The starting design is a helical minibinder of 87 residues, and modelling cannot place it on its target with any confidence. That target is a DUF4384 domain-containing protein from Pseudomonadota, possibly just one domain of it. Every structure and binding effect described here is computed, not measured.

Target sequence: MEKDDTRRAMSYNAAVEAGLEPRTYEFKNVPEGVWAARLDFKVWSNKSAAGHLRCYFTSHADNSRYLLSAFRPTQPGSRRYSPKDDGIDFSQPGLNGQSFLLEVGRTAKGIVSWIGAEFDEDA

Starting binder: MNLEGLSDDEKIDRIKSFILNEPDKLDAAIDEIMAGNPTRAEILAIFSPFRIALVRVADKLSPEKYAEIRKLFRKKLRYYLKKAAAQ

In silico complex, binder last:
């Protein structure tokens, strides 16, 4: 099981079986700005041609649970953010439980936009 | 640019205008705001409206200009957090 135990993300069903409660994470009313959070777990979406990683965070400020999606890097000049643009590959093993500074905004149309991530060394 | 006394929404609007009209002055404006040696918590609070404003005007910027300003904001955030942590 060693290769499966080093997997960077799990399936949705595996997260549910582990008791991680992905359905409790808010994905629309995510706070804007710069805030600190612990990465709880990650789920691959295998249903999208673009592919994306669902990253589940607990905010250090109030323990609220938020979902942010990391998409694969797009073409140069794309405004769609990927954490790999900041040198962070959330699919890597060993990141669960670590703290990050997350940068979140909304587009002019009000759509949640993950716009930055950094390791939070002071958490 | 002076953000003192402004609400969060007013700060965002002021920064949006600054990004669109005076982007070359952003670097110095951030340094001026940070001159008071803010704590980590203050630094995060100061940078939040900058990040929000950038996303709000992203579709009015070329991809290259957006990336340039985003990189500037990230560089400044890292610099001031590191400076505050060195205490």
């Amino acid at each position: 099981m060693e290769k499966d135990d080093t997997r960077r993300a799990m399936s949705y069903n595996a997260a549910v079986e582990a008791g991680l409660e992905p359905r409790t994470y808010e994905f629309k009313n995510v706070p804007e700005g710069v805030w600190a959070a612990r990465l709880d777990f990650k789920v691959w979406s295998n249903k999208s041609a673009a592919g994306h990683l669902r990253c589940y965070f607990t905010s250090h400020a109030d323990n609220s649970r938020y979902l942010l999606s990391a998409f694969r890097p797009t073409q140069p000049g794309s405004r769609r953010y990927s954490p790999k643009d900041d040198g962070i590959d959330f699919s890597q093993p060993g990141l669960n439980g670590q703290s990050f500074l997350l940068e979140v905004g909304r587009t002019a149309k009000g759509i949640v936009s993950w716009i930055g991530a950094e390791f939070d060394e002071d958490a | 640019m002076n953000l003192e006394g402004l609400s969060d929404d007013e700060k965002i609007d002021r920064i949006k205008s600054f990004i669109l009209n005076e982007p070359d002055k952003l670097d110095a404006a951030i340094d001026e705001i940070m001159a008071g040696n803010p704590t980590r918590a203050e630094i995060l609070a100061i940078f939040s409206p900058f990040r929000i404003a950038l996303v709000r005007v992203a579709d009015k910027l070329s991809p290259e200009k957006y990336a340039e300003i985003r990189k500037l904001f990230r560089k400044k955030l890292r610099y001031y957090l590191k400076k505050a942590a060195a205490q």

Each mutant makes one replacement in the binder and is compared with the template, the best design up to that point.

Q: Leu81, in the binder's fourth helix, has no known partner because the pose is unsettled. What does Leu81Phe do?

A: It is predicted to diminish binding. The mutant has no reliable placement either, so there are no contacts to explain why.

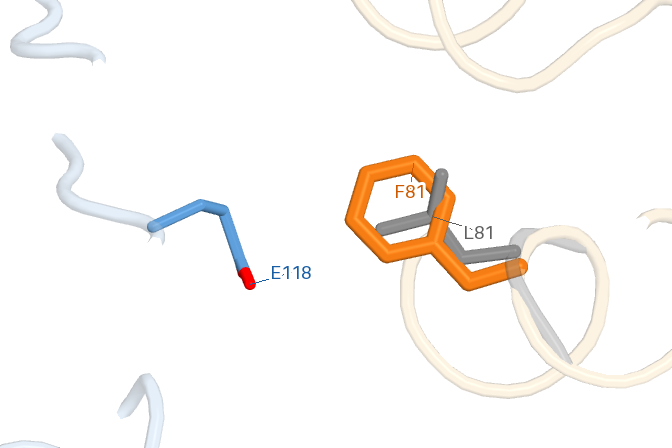
Leu81Phe near target Glu118, with the old binder laid onto the new pose; in the close-ups the old side chain is gray, the new one orange and target residues blue. The close-ups each come from a single predicted structure, whose polar contacts are dashed; some don't hold up in repeat predictions, and the text doesn't count them.

Q: Arg40, in the third helix, likewise has no contacts that can be assigned. How does the charge reversal Arg40Asp fare?

A: The mutant is predicted to bind worse. Its pose stays uncertain, leaving the cause open, and the starting design remains the template.

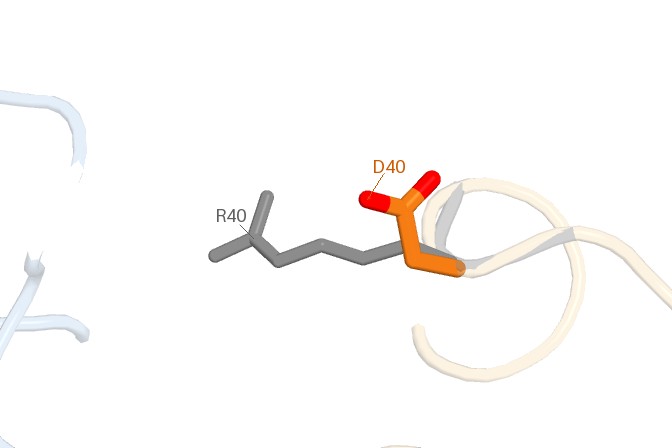
Arg40Asp, with the old binder laid onto the new pose and no target residue near enough to draw.

Q: Ala58 is a small third-helix residue, also without a defined partner. What follows from Ala58Met?

A: The modelled interaction gets stronger, and this mutant becomes the template. There is now a credible pose, in which Met58 rests against target Arg79 and hydrogen-bonds to it through its own backbone. The longer side chain may supply contact surface that helps the binder settle.

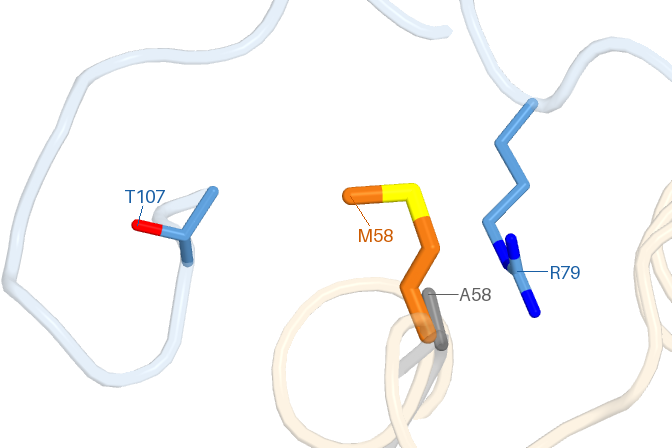
Ala58Met with target Arg79 and Thr107.

Q: Pro63, early in the fourth helix, lies against target Gly77 and Arg79. What happens with Pro63Gly?

A: Predicted binding stays about level, so the template is kept. Gly63 only grazes target Arg79, which suggests that the proline's contacts contribute little.

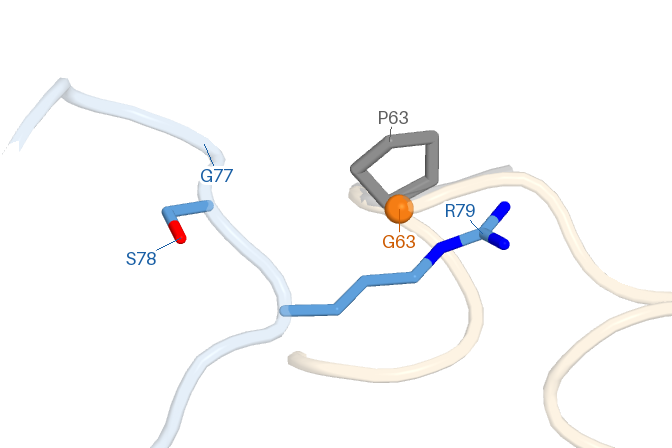
Pro63Gly with target Gly77, Ser78 and Arg79.

Q: Arg74, in the fourth helix, leans on target Asp86 and forms a salt bridge with it. What is the effect of Arg74Tyr?

A: This mutant is inferior by the score, and its placement becomes uncertain. Tyrosine has no positive charge to pair with the aspartate, so the likely cost is the salt bridge.

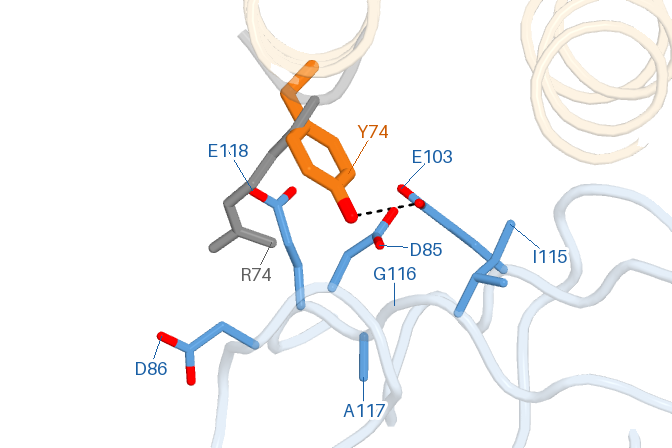
Arg74Tyr with target residues including Asp85, Asp86, Glu103 and Glu118.

Q: Arg56, in the third helix, makes a salt bridge with target Glu32 and a hydrogen bond to the backbone of target Arg106. How does Arg56Asp compare?

A: It is predicted to bind far worse, and the model no longer finds a dependable pose. Aspartate can take over neither interaction, and it would bring a negative charge toward Glu32. The arginine probably serves as an anchor.

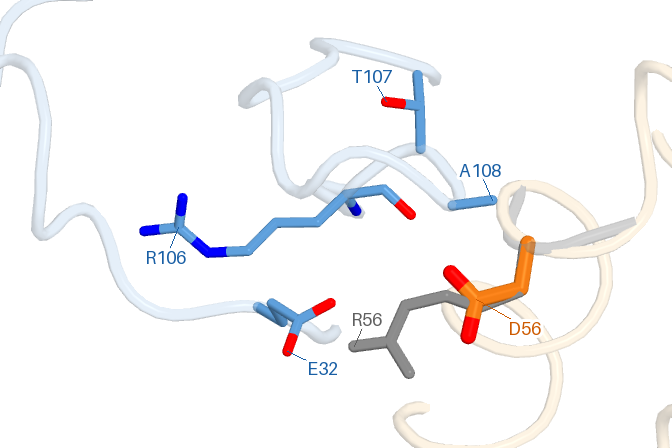
Arg56Asp laid onto the earlier design's pose, with target Glu32, Arg106, Thr107 and Ala108.

Q: Leu44, in the third helix, touches target Leu101. What comes of Leu44Trp?

A: The score hardly moves, and leucine stays. Trp44 reaches target Val34 as well as Leu101, and binder Arg70 gains a salt bridge with target Asp85. However, binder Arg40 loses its salt bridge with target Asp120, and binder Ser48 loses its contact with target Gly33 and its hydrogen bond to the Val34 backbone. The gains and losses seem to cancel.

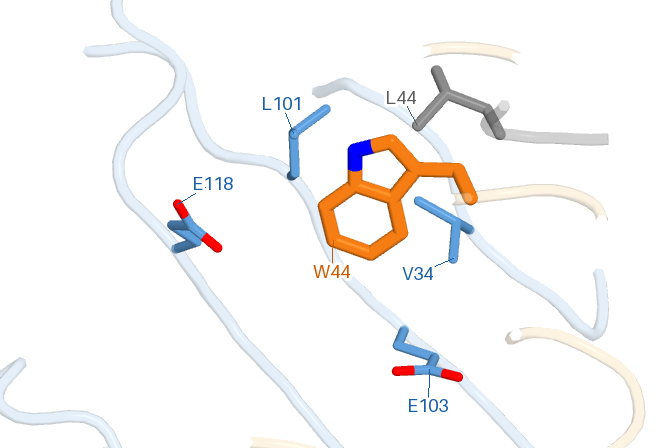
Leu44Trp with target Val34, Leu101, Glu103 and Glu118.

Q: Ile52, in the third helix, sits against Glu32 and Gly33 in a target loop. What does Ile52Lys do?

A: The modelled interaction gets much weaker, and the pose becomes unreliable. Lysine might seem a natural partner for Glu32, but glycine leaves the loop's backbone exposed, and a branched nonpolar side chain probably fits against it better than a flexible, charged one.

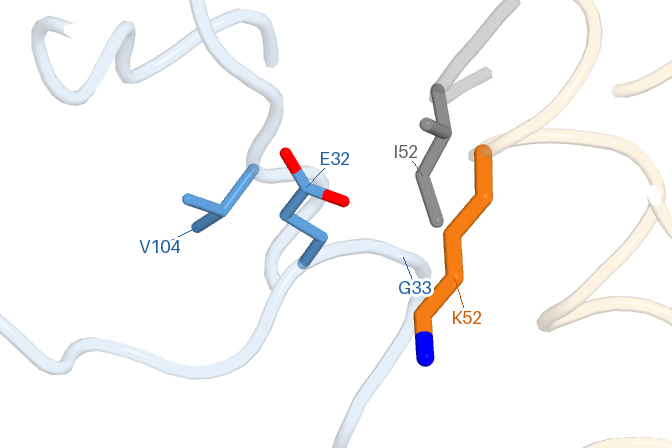
Ile52Lys with target Glu32, Gly33 and Val104.

Q: Binder Arg56 still pairs with target Glu32 and bonds to the backbone of target Arg106. What about the small, neutral replacement Arg56Ser?

A: It is predicted to diminish binding sharply, again leaving no trustworthy pose. Serine adds no negative charge, so repulsion alone is unlikely to explain the aspartate result. Both mutants appear to miss the arginine's reach and positive charge.

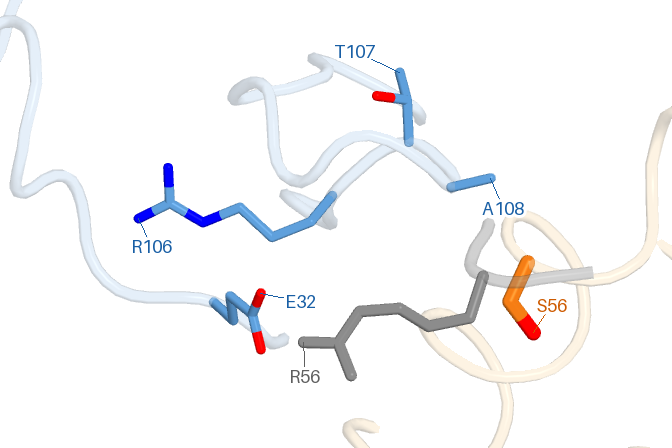
Arg56Ser with target Glu32, Arg106, Thr107 and Ala108.

Q: Binder Arg74 has its salt bridge with target Asp86. How does Arg74Glu fare?

A: The mutant is predicted to bind worse. Glu74 lies near the like charges of target Asp86, Glu103 and Glu118, and binder Met58 loses its hydrogen bond to target Arg79. Taken with the tyrosine result, this suggests that the acidic patch favors a positive partner.

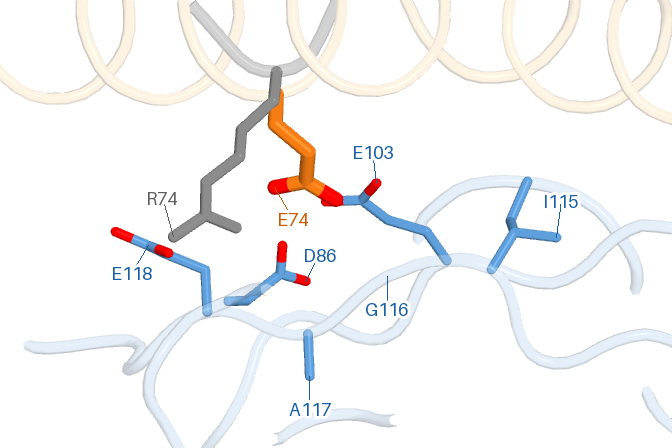
Arg74Glu with target residues including Asp86, Glu103 and Glu118.

Q: Binder Pro63 remains in contact with target Gly77 and Arg79. What does the longer, polar side chain of Pro63Gln bring?

A: The modelled interaction is essentially unchanged. Gln63 just brushes target Gly77, Ser78 and Arg79. With proline, glycine and glutamine scoring alike, this looks like a tolerant position at the rim.

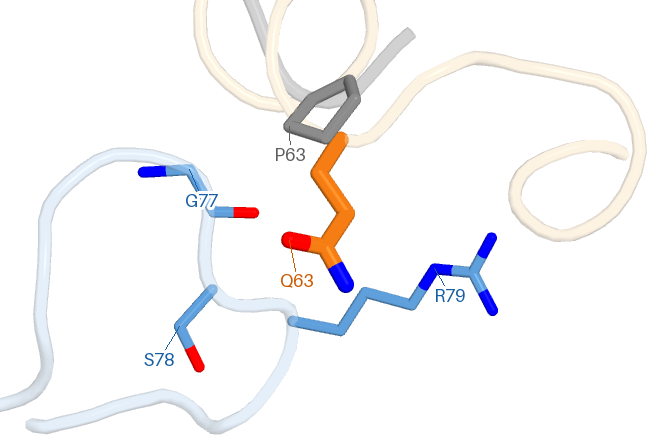
Pro63Gln with target Gly77, Ser78 and Arg79.

Q: In the present template, binder Leu81 makes only glancing contact with target Leu101. What is the effect of Leu81Pro?

A: The two designs are about even by the score, and leucine is retained. Pro81 has no lasting target contact, and binder Arg40 loses its salt bridge with target Asp120. Meanwhile binder Tyr79 and Tyr80 move against target Leu101, and the Tyr79 backbone hydrogen-bonds to target Glu118. Proline tends to disrupt helices, so the end of this one may rearrange in a way that offsets the loss.

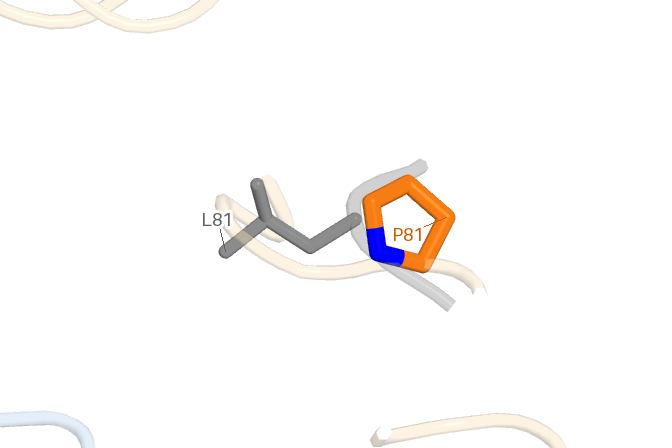
Leu81Pro, with the old binder laid onto the new pose and no target residue near enough to draw.

Q: Arg51, in the third helix, lies across the target's strand residues Glu103 and Ile115 and forms a salt bridge with Glu103. What follows from Arg51Phe?

A: It is predicted to boost binding greatly, and it joins Met58 in the template. Phe51 keeps contact with both residues and adds target Val34. Binder Arg74 now meets Glu103 and forms a salt bridge with it, and binder Arg70 settles against Ile115, although Met58 loses its hydrogen bond to target Arg79. The benefit plausibly comes from covering Val34 while another arginine takes over the acidic partner.

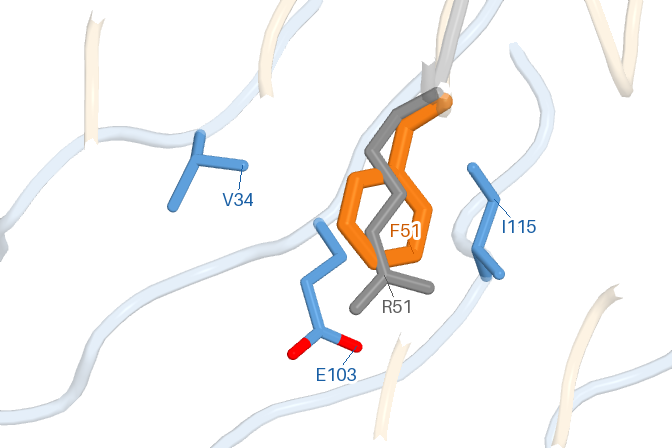
Arg51Phe with target Val34, Glu103 and Ile115.

Q: Arg70, in the fourth helix, forms a salt bridge with target Asp86, rests on target Ile115 and hydrogen-bonds to that residue's backbone. How does Arg70Lys compare?

A: It is predicted to bind about as well, so arginine stays. Lys70 keeps the salt bridge and the Ile115 contact but not the hydrogen bond. Binder Arg74 parts from Asp86, while Met58 regains its bond to target Arg79. Either long, positive side chain seems adequate.

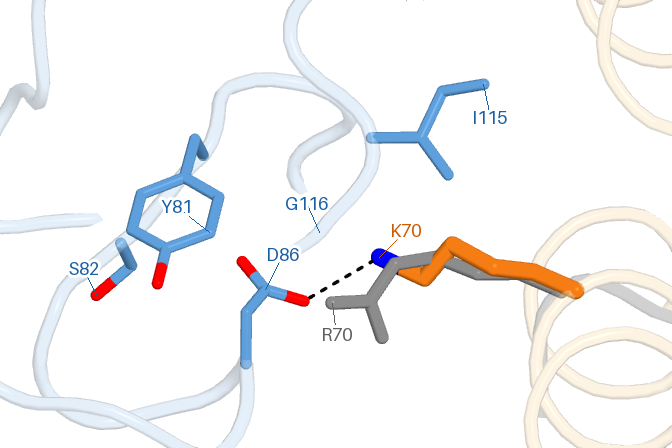
Arg70Lys with target residues including Asp86, Ile115 and Gly116.

Q: Binder Arg40 has a salt bridge with target Asp120 in this template. What happens with Arg40Glu?

A: Predicted binding barely changes, and the template stands. Glu40 gives up the salt bridge and sits near the like charge of target Asp122, while binder Met58 picks up contact with target Thr107. Charges at this edge may be softened by exposure to water, so a salt bridge in a model is not necessarily an important one.

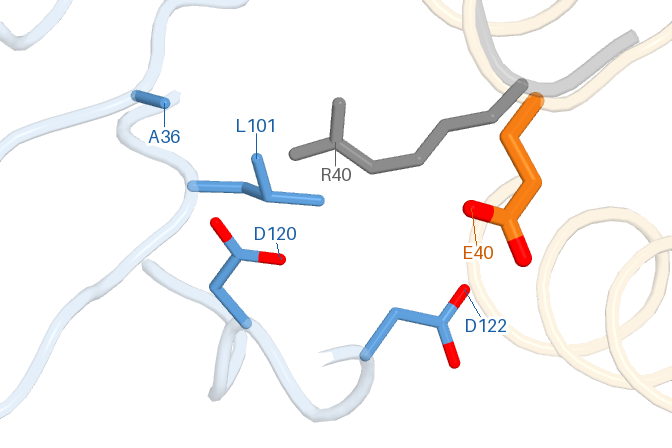
Arg40Glu with target Ala36, Leu101, Asp120 and Asp122.

Q: Val55, in the third helix, touches the target's strand residues Gly105, Arg106, Thr107 and Ile115. What does Val55Phe do?

A: This mutant is superior by the score, and Phe55 is carried forward with Phe51 and Met58. The ring keeps Gly105, Arg106 and Ile115 and exchanges Thr107 for target Ser113, probably filling the room left by the glycine more fully than valine does.

The surroundings shift too. Binder Leu44 moves from target Leu101 to Val34, binder Arg70 gains a salt bridge with target Glu103, and binder Arg74 comes against target Glu118. Binder Phe51 loses contact with Ile115, and Arg56 loses its bond to the Arg106 backbone.

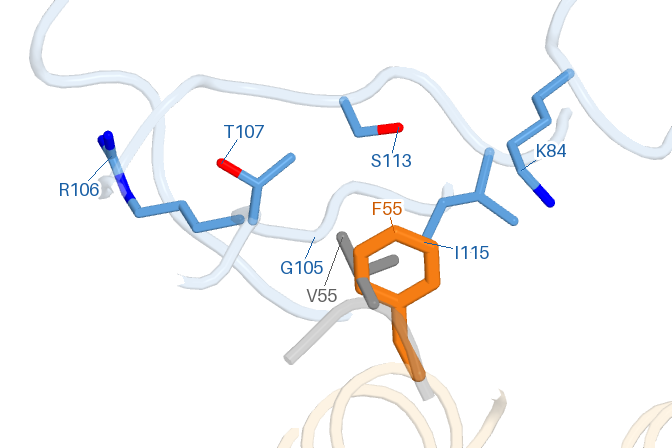
Val55Phe with target residues including Gly105, Arg106, Ser113 and Ile115.

Q: Binder Phe51 now lies against target Val34 and Glu103. What comes of Phe51Lys?

A: The modelled interaction is about as strong as before, and phenylalanine is kept. Lys51 touches both residues and forms a salt bridge with Glu103, while binder Arg70 swaps its own Glu103 bridge for a hydrogen bond to the backbone of target Ile115. Binder Phe55 gains target Thr107, but Leu44 and Leu81 lose target Val34 and Leu101, respectively.

A ring is therefore not essential in this template. Phenylalanine and lysine both reach Val34, which the original arginine did not, and that may be what matters.

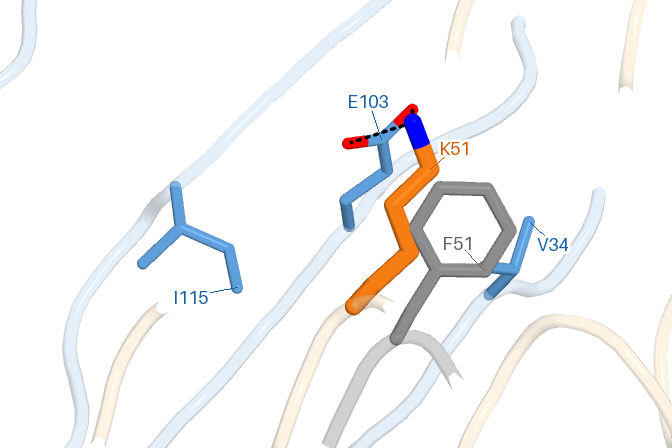
Phe51Lys with target Val34, Glu103 and Ile115.

Q: Binder Arg40 still pairs with target Asp120. How does Arg40Phe fare?

A: The mutant is predicted to bind worse and is set aside. Phe40 only skims target Ala36 and Asp120, and binder Arg74 loses its close contact with target Glu118. Since glutamate was tolerated, the missing salt bridge is unlikely to be the whole reason. A large nonpolar ring may be poorly suited to this acidic edge.

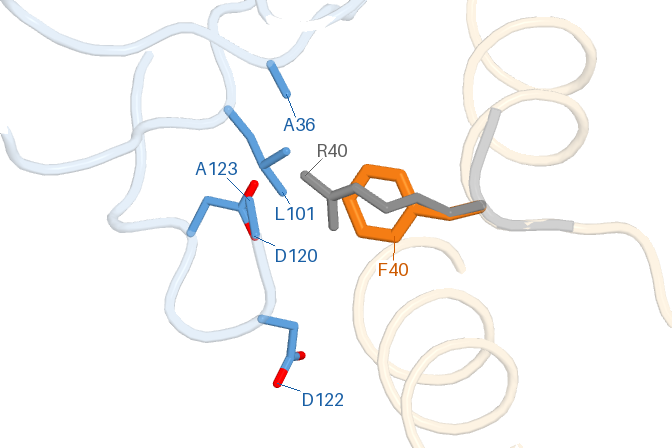
Arg40Phe with target residues including Ala36, Asp120 and Asp122.

The best design overall combines Ala58Met, Arg51Phe and Val55Phe. It is predicted to bind far better than the starting design, and its interface is modelled with confidence.

Final binder: MNLEGLSDDEKIDRIKSFILNEPDKLDAAIDEIMAGNPTRAEILAIFSPFFIALFRVMDKLSPEKYAEIRKLFRKKLRYYLKKAAAQ

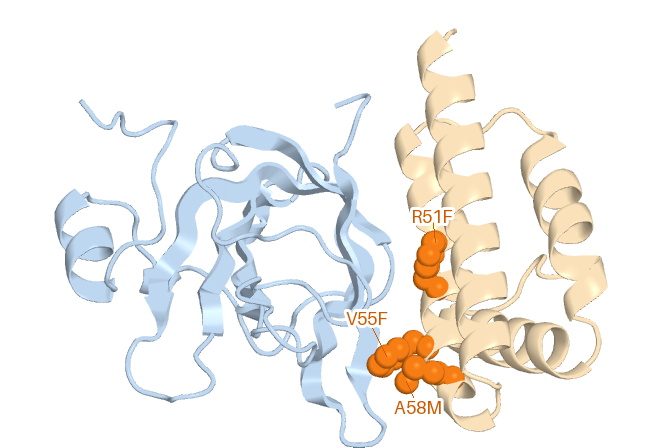
The whole final complex, with the target pale blue, the binder pale orange and the side chains that differ from the start as orange spheres.

The predictions favor a binder whose third helix lies closely over the target's strands and the adjoining loop. That means phenylalanine at binder position 55, over target Gly105, Ser113 and Ile115, and a side chain at 51 that reaches target Val34, either phenylalanine or, alongside Phe55, lysine. Binder Ile52 should stay against target Glu32 and Gly33, with Arg56 paired to Glu32. Met58 helps establish a pose, although it is not among the final contacts.

On the fourth helix, the predictions favor positive charge facing target Asp86, Glu103 and Glu118, with arginine or lysine at binder position 70 and arginine at 74. Binder Arg78 also pairs with Glu118, and Ser48, Tyr66 and Leu77 add contacts, but none of these is tested by replacement. Positions 44 and 63 accept the replacements tried without predicted gain.

The changes most clearly disfavored are lysine at binder position 52 and aspartate or serine at 56. Tyrosine or glutamate at 74 and phenylalanine at 40 are also best avoided, as are, on weaker evidence from the unsettled starting design, aspartate at 40 and phenylalanine at 81.